A minibinder against a YhcH/YjgK/YiaL family protein

The target, a YhcH/YjgK/YiaL family protein from Schaedlerella or possibly one domain of it, has the sequence: MIIDNLKNFSLYEKMDPLFKAAFDFLRSLEGRDLSEGKYSILNDEVYANLFSYDTMEPEKLKYEYHRKYADIHYIRKGEECIYWSRPGIQQPDDYNAETDVGFLTDICGTAIPVREGDVVVLFPEDVHKPKCIRLDSCRVEKVVIKVRLEE

The starting binder, 73 residues long, has the sequence: RDILIVPVVIKDGIANITFFILTESGELDEIDKMTVPAKPGSTLPVRVTYRGREYRLDIIFLPNDRFRVINRN

Predicted structure:
């Protein structure tokens, strides 16, 4: 897991051209009012979802993980907690290969506060529960970019 | 290195498609829009031009309001 402000991600983007395209897209959003939806950036290798939601109590949400893509979460407005864990157990019985998402129960994770301008990069080992209340329920405007991992 | 960015919103079997260029300098320029039927299993070939450069792509419509964009340049 990587967490930092978008302003500091110039070093991280040099590790992979797909990540560079993702961070270039995030930086291009500054001062723009783009519609919610799915944005193709580099075919199936890099795409973004722009969406919004109200944060909820952690007990109402599930831990999730991915296998094919890394997640890049960027908060445009609002704040949340992302609960995070590395359980090390690789027996998910709820993984869907078409959606690249699985869900886990009985996870003990750490609450990570994420605010406007923060970026969180989550790899397959990073089991996470986003959309959780930090202080009070609030509206969050988020970008999630999926970056294809080589295997 | 300019990147073609393609948002697609599908509602009631209709796709609203917008075309942006993300320039190397970091500008995001809207260059075209179109509205087409989003019939699952169909492919829409698209050509858009920005500052004398042609971008060729296929938009493949899938079930459940999904899609793929494939660059053909």
């Amino acid at each position: 897991m990587i967490i930092d402000n978008l302003k500091n991600f110039s070093l991280y983007e040099k590790m992979d051209p797909l990540f560079k395209a993702a961070f270039d897209f995030l930086r291009s959003l500054e001062g723009r009012d783009l519609s919610e939806g799915k944005y193709s950036i580099l075919n199936d290798e890099v795409y973004a979802n722009l969406f919004s939601y109200d944060t909820m109590e952690p007990e109402k949400l599930k831990y999730e993980y991915h296998r094919k893509y890394a997640d890049i979460h960027y908060i445009r407005k609002g704040e949340e907690c992302i609960y995070w864990s590395r359980p090390g157990i690789q027996q998910p019985d709820d993984y869907n290969a078409e959606t690249d998402v699985g869900f886990l129960t009985d996870i003990c994770g750490t609450a990570i506060p994420v605010r406007e301008g923060d970026v969180v990069v989550l790899f397959p080992e990073d089991v996470h529960k986003p959309k959780c209340i930090r202080l009070d329920s609030c509206r969050v405007e988020k970008v999630v970019i999926k970056v294809r991992l080589e295997e | 290195r300019d990147i073609l960015i393609v948002p697609v919103v599908i509602k009631d079997g209709i796709a609203n498609i917008t075309f942006f260029i993300l320039t190397e300098s970091g500008e995001l320029d809207e260059i075209d829009k179109m509205t087409v039927p989003a019939k699952p299993g169909s492919t829409l070939p698209v050509r858009v031009t920005y500052r004398g450069r042609e971008y060729r792509l296929d938009i493949i419509f899938l079930p459940n309001d999904r899609f793929r964009v494939i660059n053909r340049n």

The site combines a target strand, G37 to L42, with a helical face bearing D24, F25, R27 and S28. Neighbouring target loops supply R32, L34, S35, E36, N43 and D44. All structures and binding effects described here are computed, and none is measured. From here on, residues belong to the binder unless marked as the target's.

The binder's first strand pairs with the target strand through backbone hydrogen bonds from V6 and V8, while I3, I5 and P7 cover target Y39 and I41. F20, L22 and L28 face the helix and its adjoining loop, and the sixth strand reaches from target K38 to D44. Each mutant is compared with its parent, the best design so far.

The first mutant changes R to F at position 1 and F to M at position 67. Its predicted affinity turns out lower. Removing R1 should ease repulsion from target K20, but methionine replaces a ring that rests on target K38 with a flexible chain. The mutant cannot be placed reliably on the target, so the cost of losing the ring is only an inference.

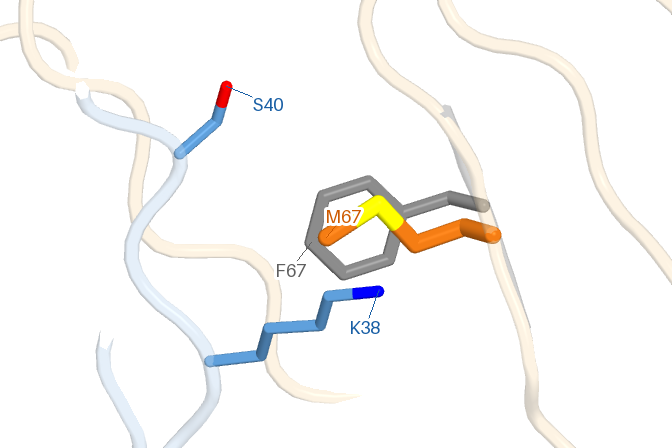
F to M at position 67 beside target K38 and S40, with the old side chain gray, the new one orange and target residues blue. Here and below, any dashes link polar atoms that lie close in one sampled model; the text goes by what most predictions agree on, which may be fewer bonds.

Next come L to I at position 22 and F to V at position 67. This binder is predicted to bind far more weakly than the parent. L22 lies against target D24 and F25, and F67 against target K38. Both replacements branch close to the backbone and may lack the shape to reach these partners, though no dependable complex emerges to confirm it.

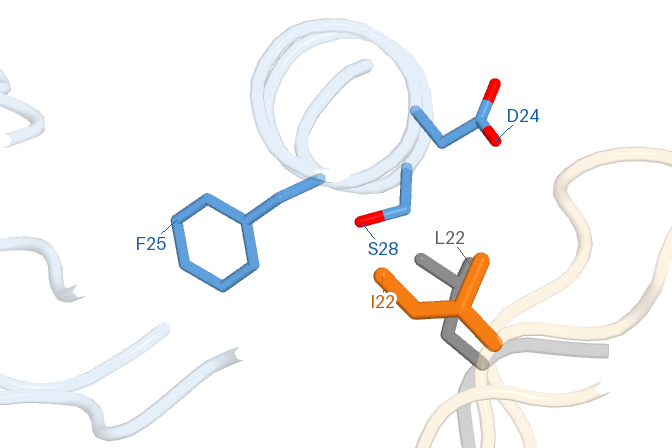
L to I at position 22, with target D24, F25 and S28.

With V to F at position 8, F to V at position 20 and V to M at position 69, one would expect much weaker binding. The parent's V8 pairs with the backbone of target K38, F20 touches target L34, and V69 sits on target S40. The new arrangement is uncertain, but the changes could crowd the strand while uncovering the leucine.

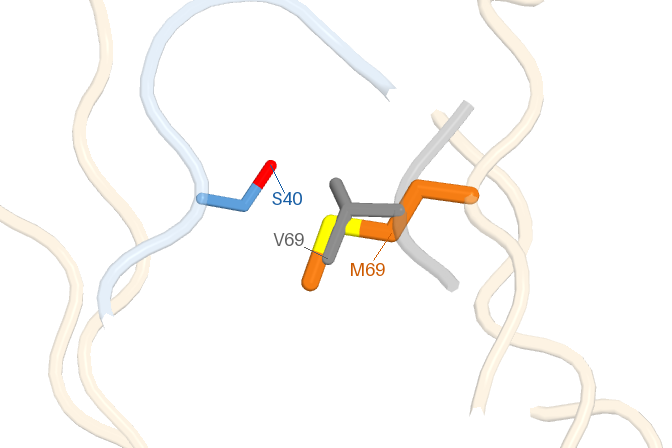
V to M at position 69 near target S40, with the mutant laid onto the parent's pose.

Taken together, changes of F to Y at positions 20 and 67 are predicted to loosen binding. Each adds only a hydroxyl, to the rings that meet target L34 and K38. Burying a hydroxyl without a partner is costly, which offers a possible explanation in the absence of a trustworthy structure.

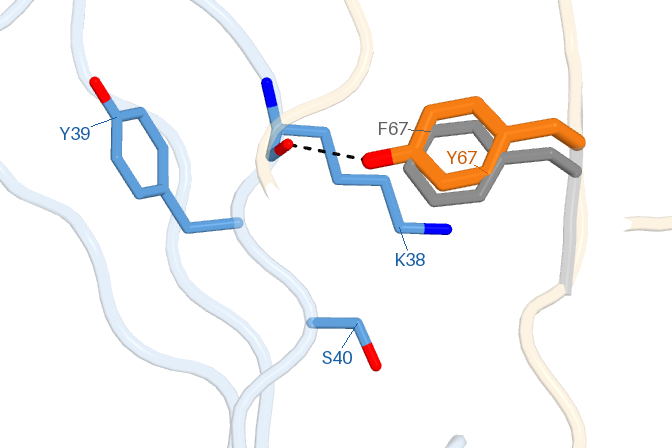
F to Y at position 67, with target K38, Y39 and S40.

Following R to N at position 68 and V to R at position 69, computed affinity turns out far lower. R68 forms a salt bridge with target D44, and V69 contacts target S40. Adjacent strand residues point to opposite faces, so an arginine moved along by one place probably cannot rebuild the bridge. Its actual contacts are unresolved.

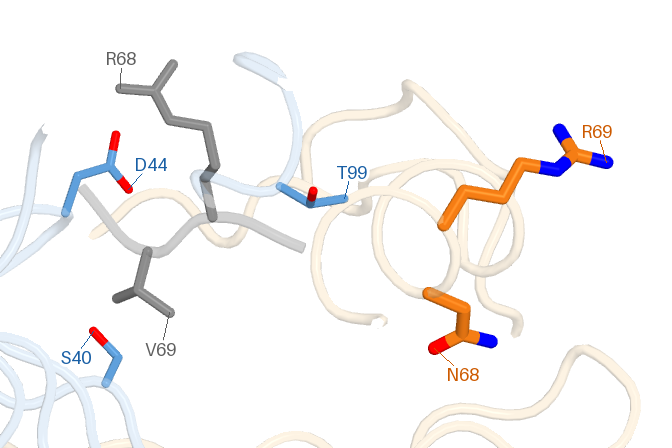
R to N at position 68 and V to R at position 69, laid onto the parent's pose, with target S40, D44 and T99.

Another mutant pairs L to F at position 28 with R to A at position 68. It is modelled as binding far more weakly, with no settled orientation. L28 lies on target S28 and bonds through its backbone to target R32, an arrangement that a ring might disturb. Alanine, meanwhile, offers no charge to target D44.

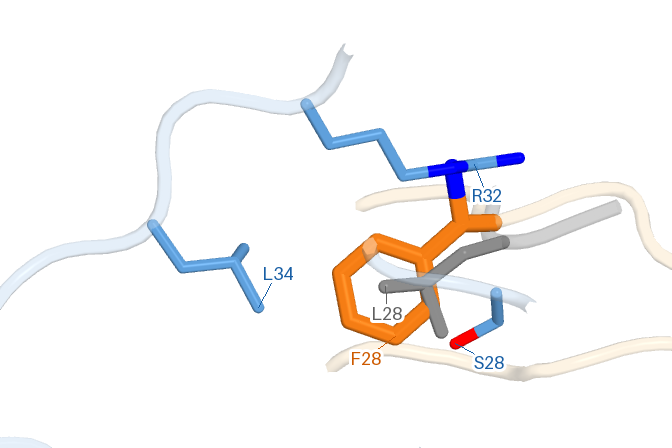
L to F at position 28, with target S28, R32 and L34.

One would expect R to V at position 1, with L to P at position 28, to weaken binding greatly. The like charge near target K20 again disappears without a net benefit. Proline constrains the backbone and could distort the third strand where it bonds to target R32, although the model is too uncertain to show this.

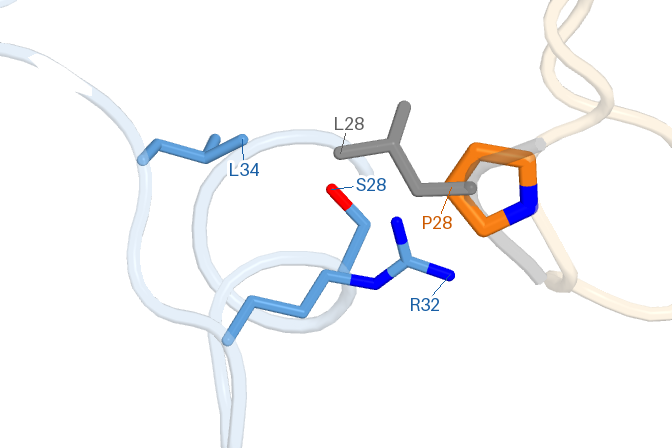
L to P at position 28, with target S28, R32 and L34.

Taken as a pair, V to I at position 8 and G to I at position 26 are predicted to tighten binding. I8 preserves the backbone pairing with target K38. G26 only grazes target S28, whereas I26 lies across target D24, R27 and S28. These polar helix residues also have carbon atoms on which a nonpolar side chain can rest. That added surface is the likelier source of the gain, though neither change is tested separately. Both pass into the new parent.

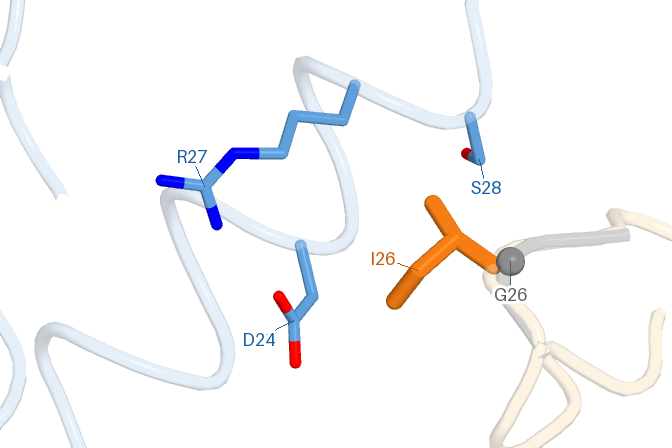
G to I at position 26, with target D24, R27 and S28.

After I to R at position 3 and L to I at position 28, predicted affinity is far lower than that of the new parent. I3 touches target I41, and L28 makes the backbone bond to target R32. One change adds charge and the other moves a branch point, but without a credible bound structure the loss cannot be assigned to either.

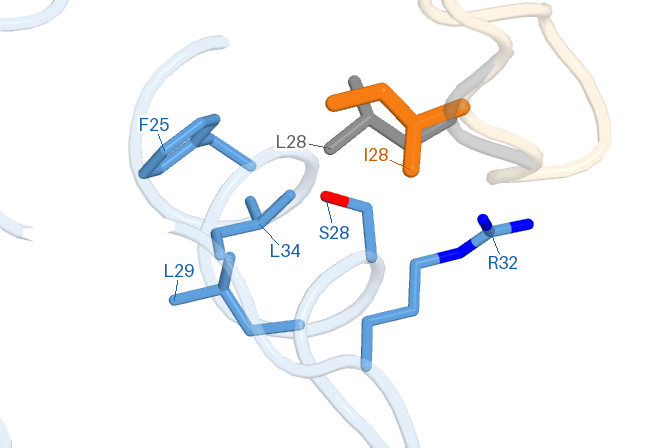
L to I at position 28, with target F25, S28, L29, R32 and L34.

The next mutant carries V to T at position 6, F to I at position 20 and I to L at position 70. It binds more weakly in the prediction. T6 keeps the backbone pairing with target S40, and position 70 stays at the margin, near target N43. I20, however, loses the ring's contact with target L34, and L28 loses its bond to target R32. New packing of I3 on target A21 and L42, and of L28 on target S28, apparently fails to compensate.

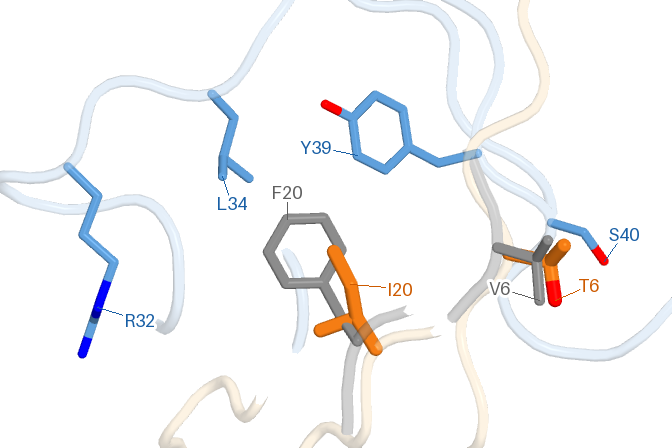
V to T at position 6 and F to I at position 20, with target R32, L34, Y39 and S40.

With I to N at position 8 and F to Y at position 67, one would expect a much weaker hold on the target. Both parent residues engage target K38, I8 by backbone pairing and F67 by packing. Asparagine favors strands less than isoleucine does and may loosen that pairing, but the mutant's contacts cannot be established.

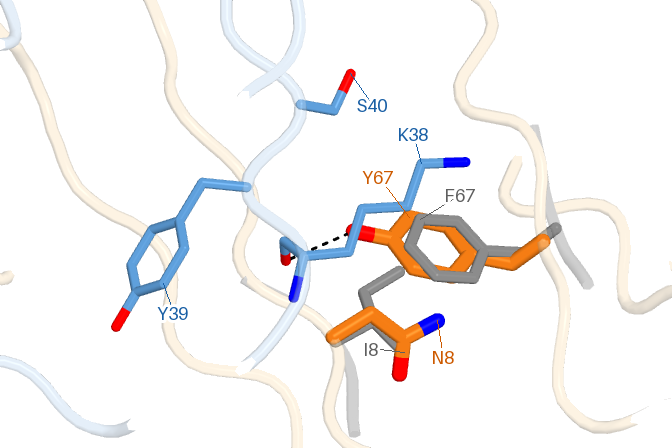
I to N at position 8 and F to Y at position 67, with target K38, Y39 and S40.

In combination, L to N at position 28 and V to I at position 69 give far looser predicted binding and no well-defined complex. Although the bond from L28 to target R32 uses the backbone, the leucine side chain may help position it. The extra carbon at position 69 could also fit poorly against target S40.

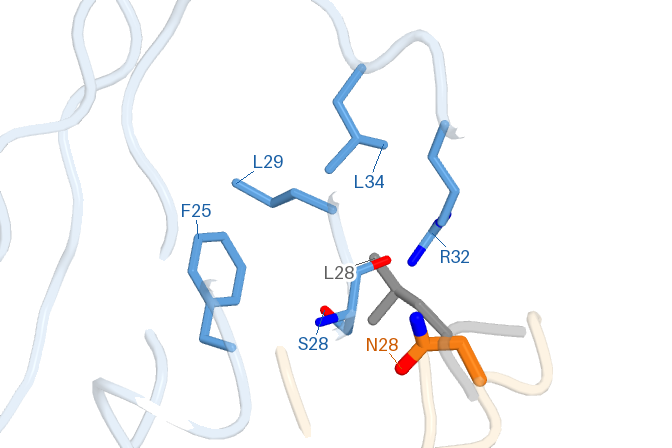
L to N at position 28, with target F25, S28, L29, R32 and L34.

Modelled affinity following I to S at position 26 and V to N at position 69 turns out much lower. Polar groups replace the hydrocarbon that covers target D24, R27 and S28 on the helix and target S40 on the strand. No firm placement results, but the outcome is consistent with nonpolar packing being useful on these polar patches.

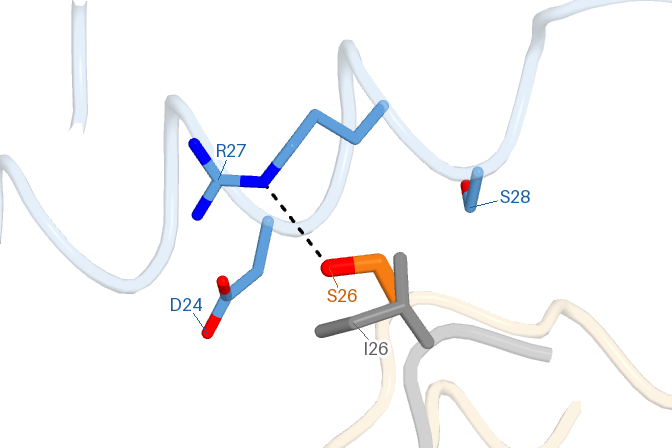
I to S at position 26, with target D24, R27 and S28.

A further mutant has I to V at position 3 and L to Y at position 22. It is computed to bind far more weakly than the parent. Valine offers less surface to target I41, and tyrosine may be too large for the space beside target D24 and F25. Both ideas rest on the parent's structure, since the mutant's binding mode is unclear.

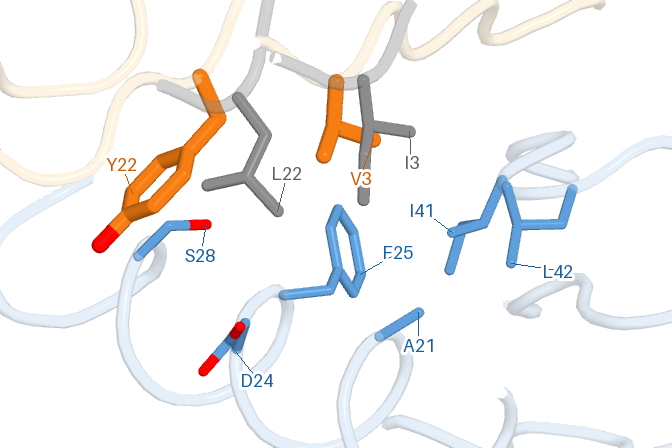
I to V at position 3 and L to Y at position 22, laid onto the parent's pose, with target A21, D24, F25, S28, I41 and L42.

One would expect the mutant with I to V at position 5 and L to A at position 28 to bind more weakly. V5 still meets target F25, Y39 and I41, but A28 merely brushes target R32 and the hydrogen bond is gone. F20 shifts from target L34 to Y39, while L22 gains target S28 and V69 gains target N43. A poorer grip on the loop after the helix plausibly outweighs these additions.

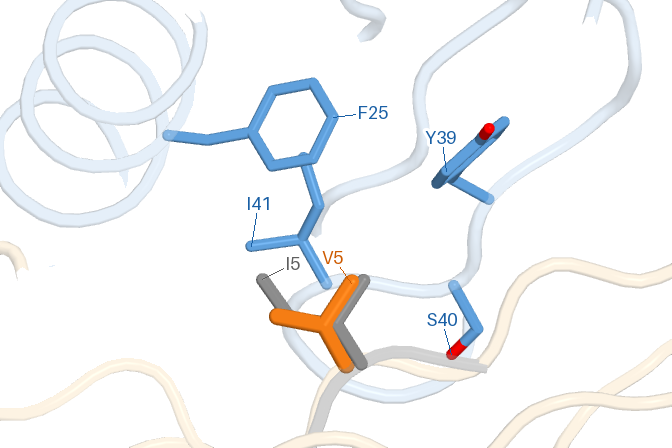
I to V at position 5, with target F25, Y39, S40 and I41.

Taken together, I to R at position 3, P to K at position 7 and N to Y at position 71 are predicted to make binding far tighter. R3 still packs against target I41, presumably through its carbon chain. K7 keeps the proline's contact with target Y39 and adds hydrogen bonds to target S35 and the backbone of target E36. Y71 retains the backbone bond to target N43. Elsewhere, F20 gains target Y39 and L22 loses target F25.

Lysine seems well suited here, with a long stem for the aromatic ring and an amine for the loop, and removing proline may also relax the strand. Its share is not isolated, however. Arginine at position 3, previously part of a losing pair, is evidently tolerated in this company. All three changes are carried forward.

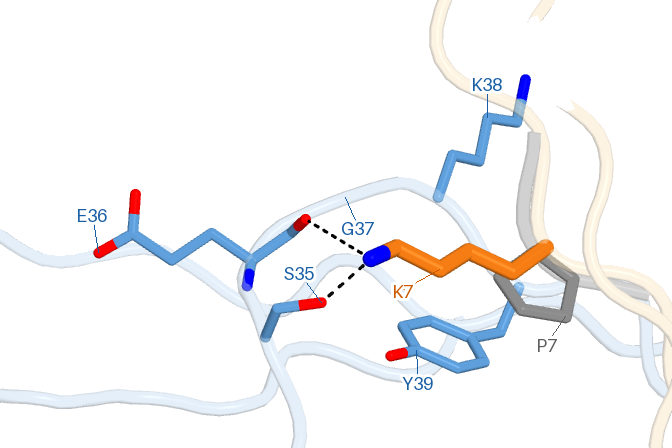
P to K at position 7, with target S35, E36, G37, K38 and Y39.

Following I to R at position 14 and L to A at position 57, predicted affinity turns out higher. These positions, in the second and fifth strands, have no lasting contact with the target before or after. Y71 gains packing on target S40, which may reflect an indirect adjustment, but the contacts do not really explain the gain. This mutant becomes the parent.

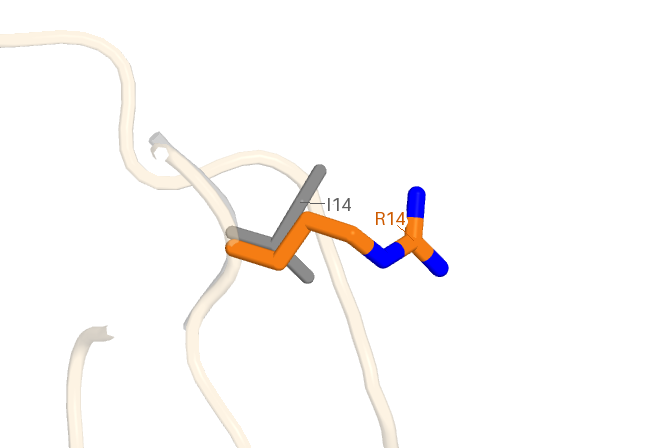
I to R at position 14, with no target residue close enough to draw.

The next changes are L to I at position 4, F to H at position 20 and R to A at position 68. This binder is predicted to bind far more weakly. Position 4 loses its faint touch on target I41, H20 keeps target Y39 but releases target L34, and A68 gives up the salt bridge to target D44. R3 and Y71 also come away from target I41. A new salt bridge from D29 to target R32 appears insufficient to offset these losses.

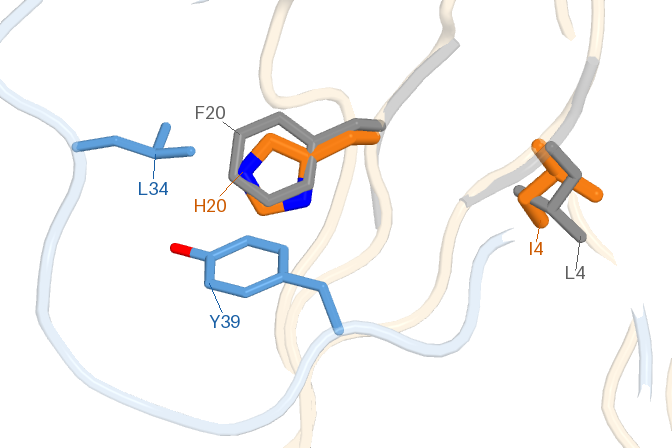
L to I at position 4 and F to H at position 20, with target L34 and Y39.

With I to H at position 5, K to A at position 7 and R to Y at position 68, one would expect much weaker binding. Histidine brings polarity to the patch of target F25, Y39 and I41, alanine lacks lysine's reach to target S35 and E36, and tyrosine has no charge for target D44. Any of these could contribute, and the complex cannot be modelled with confidence.

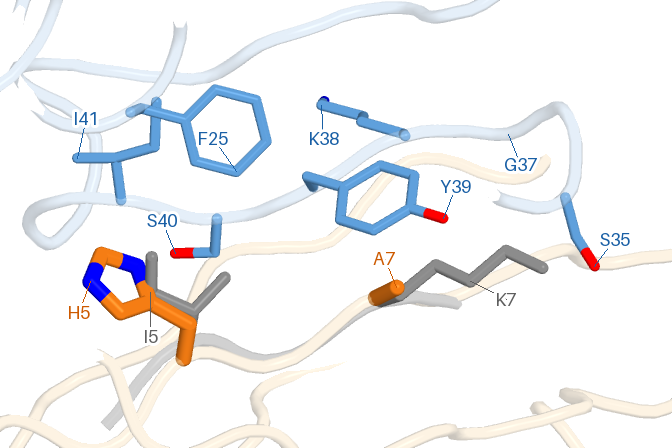
I to H at position 5 and K to A at position 7, with target F25, S35, Y39 and I41 among the residues drawn.

The best design overall carries R3, K7, I8, R14, I26, A57 and Y71, and is predicted to bind far more tightly than the starting binder. Its sequence is: RDRLIVKIVIKDGRANITFFILTESIELDEIDKMTVPAKPGSTLPVRVTYRGREYRADIIFLPNDRFRVIYRN

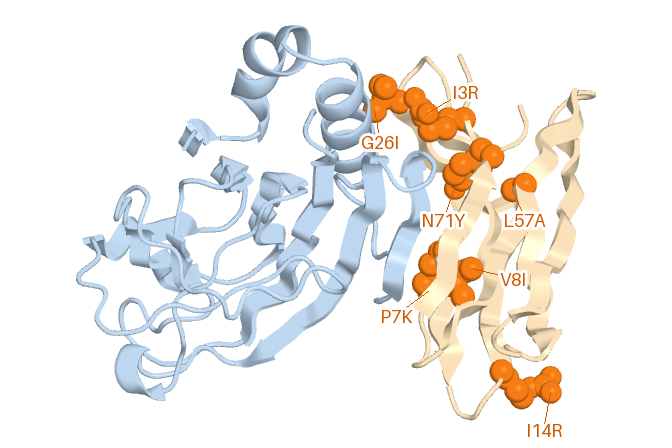
The whole final complex, with the target pale blue, the binder pale orange and side chains that differ from the start as orange spheres.

The predictions favor a binder that pairs its backbone with target S40 and K38 through positions 6 and 8, and sets a nonpolar I5 against target F25, Y39 and I41. Around this core they favor a long hydrogen-bond donor at position 7, phenylalanine at 20 for target L34 and Y39, aliphatic side chains at 22 and 26 for the helix, and leucine at 28 beside target R32 and L34. Position 3 can cover target I41 with either isoleucine or arginine.

On the sixth strand, the favored set is F67 on target K38, a positive R68 for target D44, a compact V69 on target S40, and Y71, which in the confidently modelled final complex lies along target S40 to N43 and hydrogen bonds to both ends of that stretch. Every mutant that replaces I5, F20, L22, L28, F67, R68 or V69 has lower predicted affinity. Because the changes come in groups, no single residue is proved essential, but the predictions argue against removing the salt bridge, altering the phenylalanines, or reshaping these aliphatic contacts or making them polar.